Engineer: A leucine sits on a helix of our target, a Thoeris anti-defense Tad2 family protein from Bacilli, and we have a nanobody designed against it.

Target: MTFGKAFELIKGDGTLKMRLPFWHKNTYVNFAVDYFTSAYLVVHSDKGIVPWTPTYPEMFSDEWEVSQMEKD

Starting nanobody: EVQLVESGGGVVQPGGSLRLSCVASRISFGIYNMAWYRQTPGNQRDWLATIMSDGSTYYADSVKGRFTVSRDNAKNTVYLQMNSLRPEDTALYYCRDYNYGYWGQGTLVTVSS

Computed backbone of the complex, before any changes:
């Protein structure tokens, strides 16, 4: 799916994640909300969780996949 | 105030089918993305399917090919057609509005022999 469709899905549900197929399997992006109620994207990886912004190739990709994060 | 009302739940045998409905009140339904979820006791709600305002649809891998989401904007209704039902599909089924984040009260589906 396009970046825009994947973004709409994960924006509506913080338990959803998006990733590109060639990323390491533990690497994904989801929505986070700070205490100011501002939403932003974070990338999860084996090295931690950090704020994320897409590159232009990522924004124009149509290979995005969405799934639900596992609880525990 | 927005209300979402799910219906169509019941008891069905394995391999059977059910069609769930979700009716929205007091909103212009055609501008909202809508989704179906289910929940078993002690677990988080599982995302099943989303239908966008433009009619595009997306499914969780666990239900892809068995469940179909559709909408009738004239009736402010979203449907979930569930085919090839399995005992693990037993859950409380919810619809959700992605714009305001409203939830319905849920409709119970029981799949047992």

Numbering runs sequentially along each chain, with no antibody scheme. What surrounds that leucine?

Analyst: All the structures and binding outcomes here are computed, not measured. The leucine is target Leu9, and the binder's Thr50, Met52, Tyr58 and Tyr98 gather around it. Along the same helix, target Lys5 pairs with binder Asp54, while target Glu8 and the Gly12 backbone accept hydrogen bonds from binder Asn33 and Arg96. The nanobody's framework reaches target Asp13, Leu16, Gln68 and Lys71.

Engineer: With that design as the reference, what does Ser56→Tyr in CDR2 do?

Analyst: It is predicted to diminish binding. The serine only grazes target Lys5, whereas the tyrosine lies against it. More contact with this lysine is apparently not enough, and the contacts leave the loss unexplained.

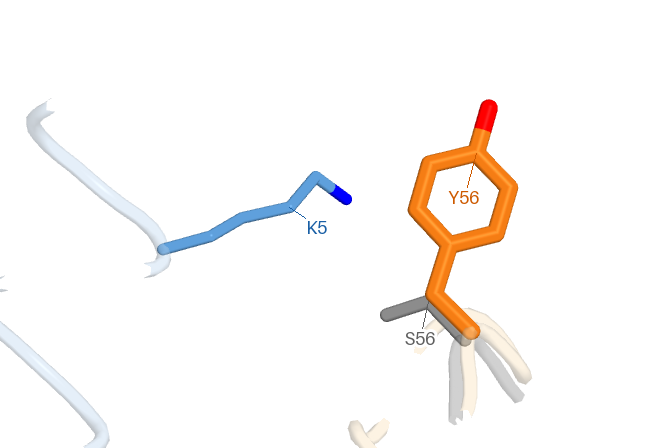
Ser56→Tyr beside target Lys5, with the old side chain gray, the new one orange and target residues blue. Only one of the repeated predictions is pictured each time, with dashes for its possible hydrogen bonds; the description keeps to bonds found in a majority of the models.

Engineer: And Tyr98→Gln, in CDR3?

Analyst: That mutant comes out about level. The tyrosine rests on target Leu9 and Gly12, while glutamine just brushes Leu9 and Lys11. Binder Met52 gains contact with target Glu8, and binder Tyr37 loses its packing against target Asp13. The ring seems dispensable, and the reference stands.

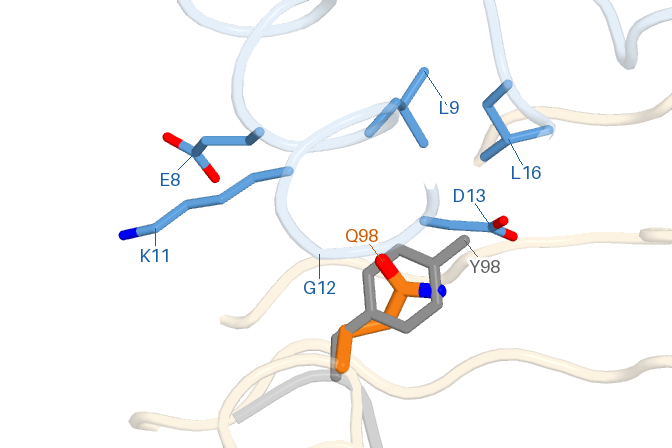
Tyr98→Gln with target Glu8, Leu9, Lys11, Gly12 and Asp13.

Engineer: What about Arg96→Gln in the same loop?

Analyst: The calculation strongly disfavors it. Arginine hydrogen-bonds to the target's Gly12 backbone, and with glutamine the binder can no longer be placed reliably. The shorter, neutral side chain may be unable to supply that bond at the end of the helix.

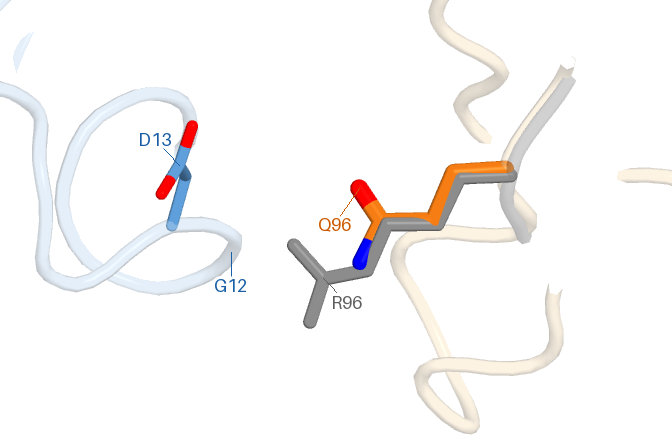
Arg96→Gln near target Gly12 and Asp13.

Engineer: How does the pair Tyr58→Arg/Tyr98→Phe fare?

Analyst: It comes out far behind in the prediction, with no dependable binding geometry. In the reference, CDR2's Tyr58 covers target Met1, Lys5 and Leu9, so arginine would bring positive charge to a largely nonpolar patch beside a lysine. Phenylalanine at 98 only removes a hydroxyl. I suspect the arginine, but this mutant cannot separate the two.

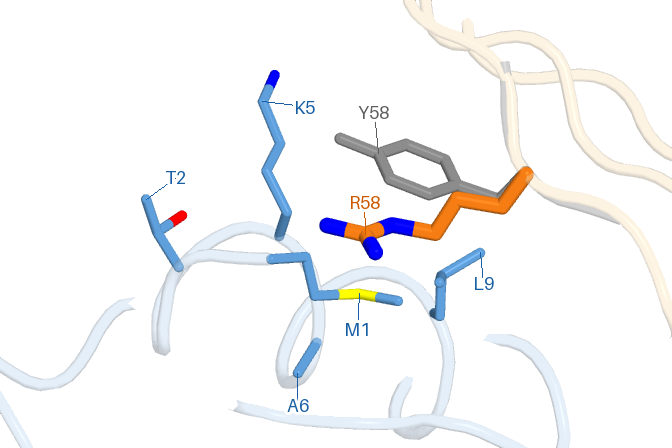
Tyr58→Arg laid onto the reference pose, near target Met1, Lys5 and Leu9.

Engineer: What happens with Thr50→Glu in CDR2?

Analyst: It is predicted to diminish binding sharply. The compact threonine sits against target Leu9, and the mutant has no trustworthy placement. A longer, charged side chain probably fits poorly against a leucine, where it would shed water without gaining a polar partner.

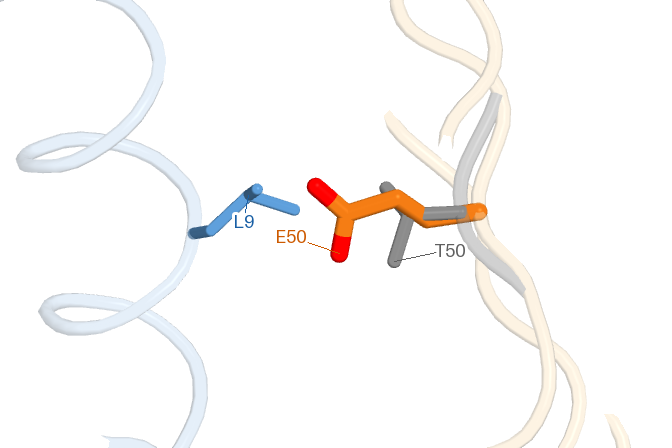
Thr50→Glu laid onto the reference pose, beside target Leu9.

Engineer: And Asn33→Lys, in CDR1?

Analyst: This is heavily disfavored by the calculation. Asparagine hydrogen-bonds to target Glu8. Lysine could in principle form a salt bridge there, yet the modelled complex becomes uncertain. Its length, or the nearby target Lys11, may be the obstacle.

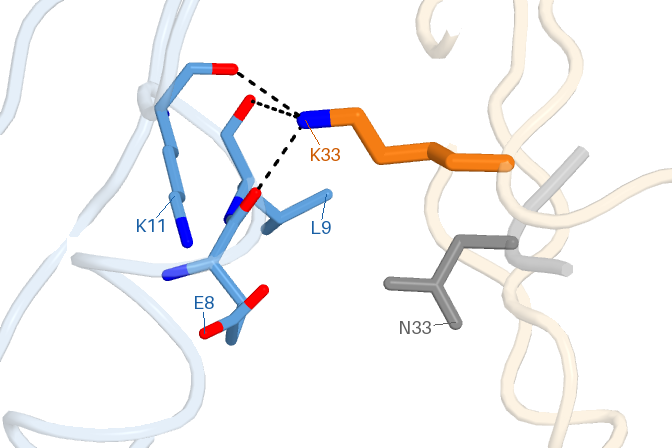
Asn33→Lys with target Glu8, Leu9 and Lys11.

Engineer: What does Tyr100→Glu do in CDR3?

Analyst: It is predicted to boost binding, and becomes the reference. Neither side chain keeps a steady contact with the target, but binder Tyr98 gains a hydrogen bond to the target's Leu9 backbone. The effect may be indirect, through how the loop settles.

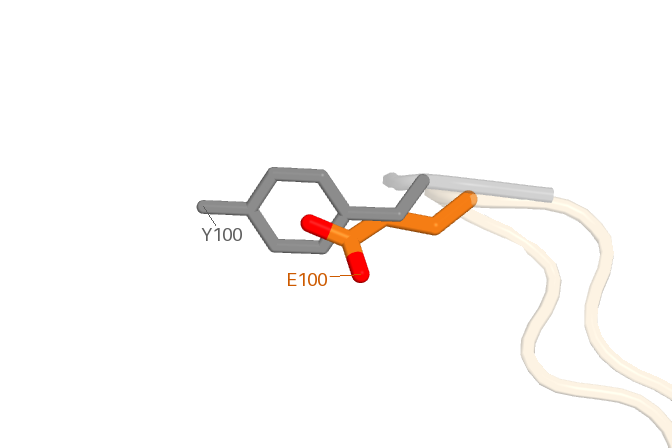
Tyr100→Glu, with no target residue close enough to draw.

Engineer: On that background, how is Gly30→Ser in CDR1?

Analyst: The prediction is essentially unchanged. Neither glycine nor serine engages the target consistently, so the added side chain seems to matter little. We keep the glycine.

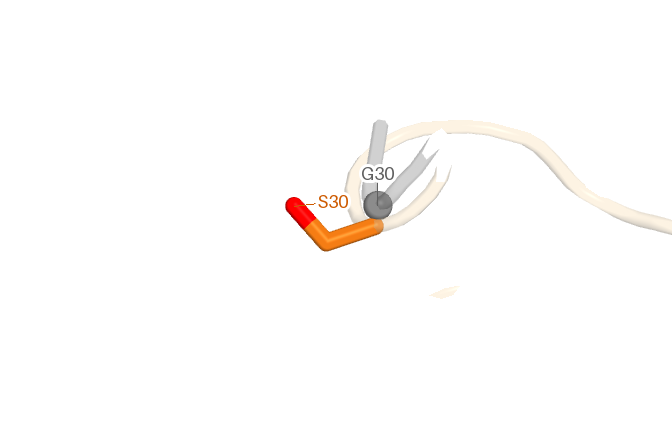
Gly30→Ser, with no target residue near enough to be shown.

Engineer: What about Tyr58→Lys?

Analyst: That mutant falls far behind in the prediction. The ring that covers target Met1, Lys5 and Leu9 is gone, and the binder's position becomes unreliable. A flexible lysine offers no flat surface and might also repel target Lys5.

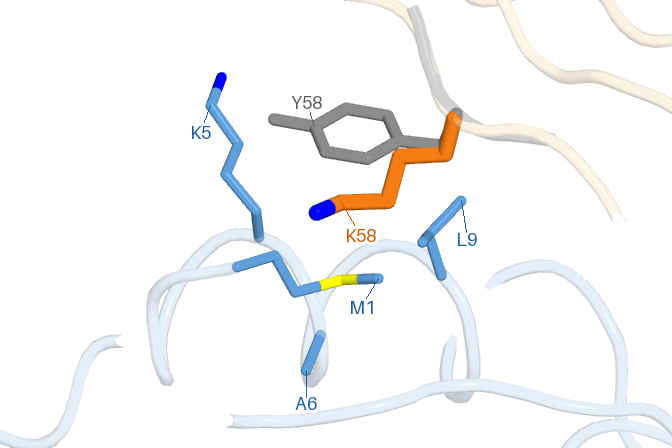
Tyr58→Lys laid onto the reference pose, near target Met1, Lys5 and Leu9.

Engineer: And the opposite charge, Tyr58→Asp?

Analyst: It too is predicted to diminish binding greatly, again without a credible arrangement of the complex. Since both charges do badly, repulsion from target Lys5 cannot be the whole explanation. More likely, the patch needs the tyrosine's broad, uncharged face.

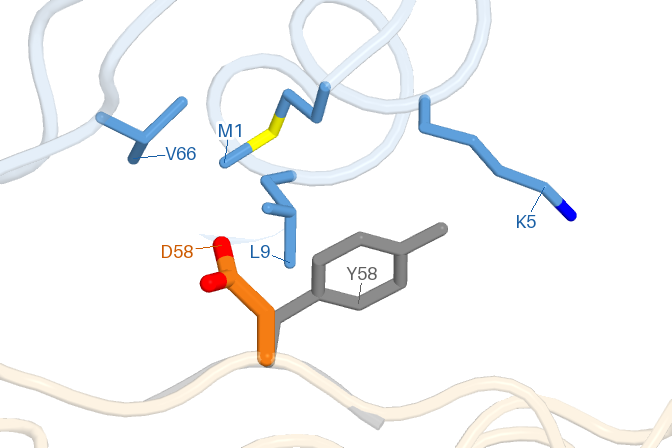
Tyr58→Asp laid onto the reference pose, with target Met1, Lys5, Leu9 and Val66.

Engineer: How does Met52→Phe in CDR2 compare?

Analyst: The calculation favors it. Methionine touches target Leu9, whereas phenylalanine spans Lys5, Glu8 and Leu9 on one face of the helix. The ring plausibly covers both the leucine and the nonpolar stems of the charged residues. Phe52 joins Glu100 in the reference.

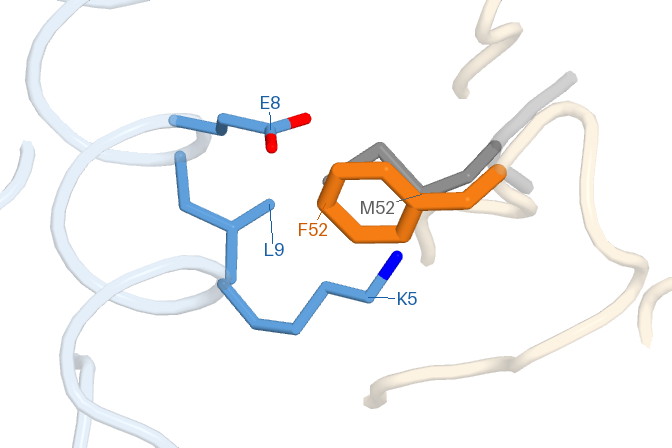
Met52→Phe against target Lys5, Glu8 and Leu9.

Engineer: What does Tyr98→Gln do in this setting?

Analyst: It again comes out roughly even. The tyrosine's hydrogen bond to the target's Leu9 backbone and its packing with Leu9, Gly12 and Asp13 give way to glancing contacts. Binder Tyr58 also loses target Leu9, while binder Ser56 gains a hydrogen bond to target Lys5, which may compensate. Tyr98 stays.

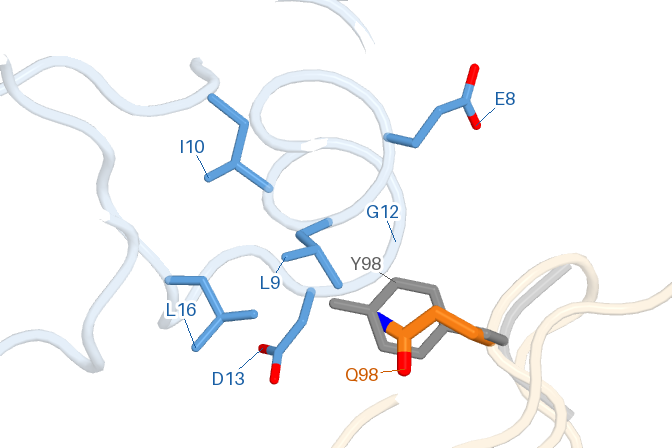
Tyr98→Gln with target residues including Leu9, Gly12 and Asp13.

Engineer: And Phe52→Arg/Tyr58→Lys together?

Analyst: The pair is strongly disfavored by the calculation, and no convincing complex emerges. Both rings over target Lys5 and Leu9 become positive side chains. Lys58 alone already does badly in the prediction, so this says little about Arg52.

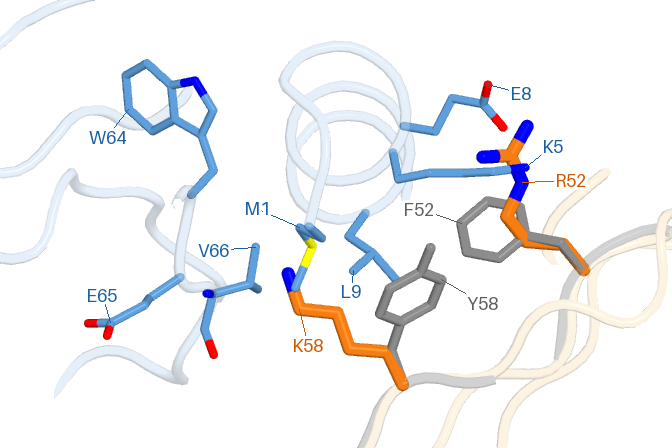
Phe52→Arg/Tyr58→Lys laid onto the reference pose, with target residues including Met1, Lys5, Glu8 and Leu9.

Engineer: What about Asp54→Tyr in CDR2?

Analyst: It is predicted to diminish binding substantially. The salt bridge to target Lys5 disappears, and tyrosine merely skims target Glu8. Binder Phe52 loses its contact with Lys5 too, suggesting that the aspartate also holds the lysine where that ring can reach it.

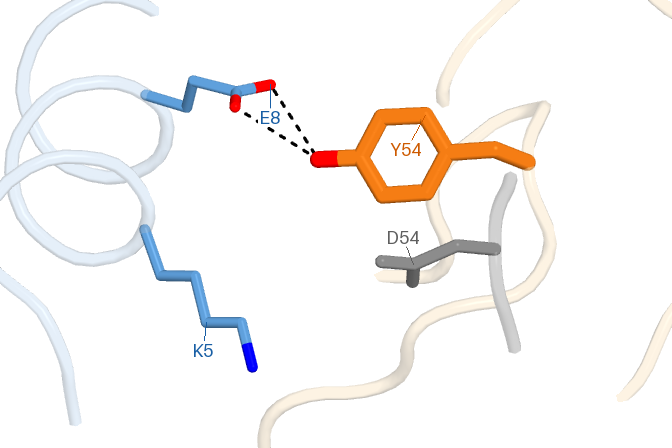
Asp54→Tyr near target Lys5 and Glu8.

Engineer: How does Ser56→Asp/Tyr98→His fare?

Analyst: It comes out ahead in the prediction and becomes the reference. Asp56 turns a faint contact with target Lys5 into a salt bridge. His98 keeps the hydrogen bond to the target's Leu9 backbone and the packing with Leu9 and Gly12, though not with Asp13. The salt bridge is an appealing explanation, but neither mutation appears alone, so the credit stays with the pair.

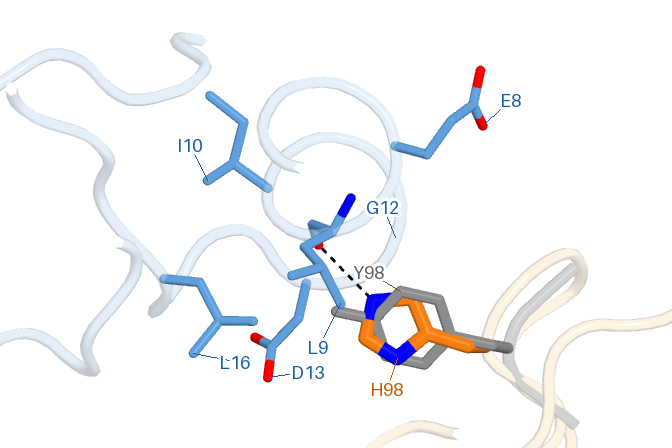
Tyr98→His with target residues including Leu9, Gly12 and Asp13.

Engineer: And Phe52→Leu?

Analyst: The calculation disfavors it, so Phe52 stays. Leucine retains target Glu8 but loses Lys5 and Leu9, and a regained hydrogen bond from binder Asn33 to Glu8 does not make up the difference. Like methionine, it seems to cover too little of the helix.

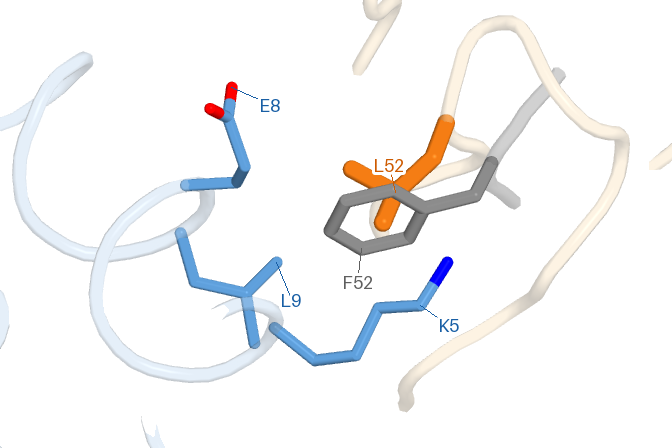
Phe52→Leu beside target Lys5, Glu8 and Leu9.

Engineer: Which design is best overall?

Analyst: The one carrying Met52→Phe/Ser56→Asp/Tyr98→His/Tyr100→Glu. It comes out far ahead of the start in the prediction, with a confidently modelled interface.

Final nanobody: EVQLVESGGGVVQPGGSLRLSCVASRISFGIYNMAWYRQTPGNQRDWLATIFSDGDTYYADSVKGRFTVSRDNAKNTVYLQMNSLRPEDTALYYCRDHNEGYWGQGTLVTVSS

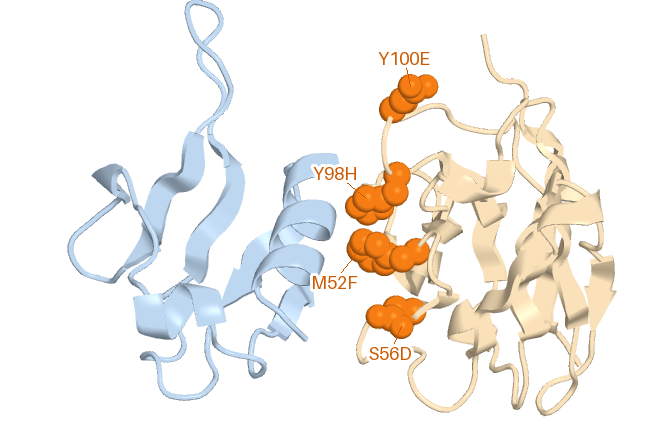
The final complex, with the target pale blue, the binder pale orange and the side chains that differ from the start as orange spheres.

Engineer: So what does this target want from a binder?

Analyst: The predictions favor uncharged cover around target Leu9 and negative charge beside target Lys5. On the binder, that means a compact Thr50, aromatic rings at 52 and 58, and Asp54, joined in the best design by Asp56. They also favor keeping Arg96 for the target's Gly12 backbone. Position 98 is more forgiving, accommodating tyrosine, glutamine or histidine, and Glu100 appears to help indirectly. In the framework, Tyr37 meets target Asp13, Trp47 rests on target Leu16, and Gln44, Arg45 and Trp47 hydrogen-bond along target Gln68 and Met69, though no mutant probes these contacts.

The calculations argue against glutamate at 50, either charge at 58, lysine at 33, glutamine at 96, tyrosine at 54 or 56, and an aliphatic side chain in place of the ring at 52.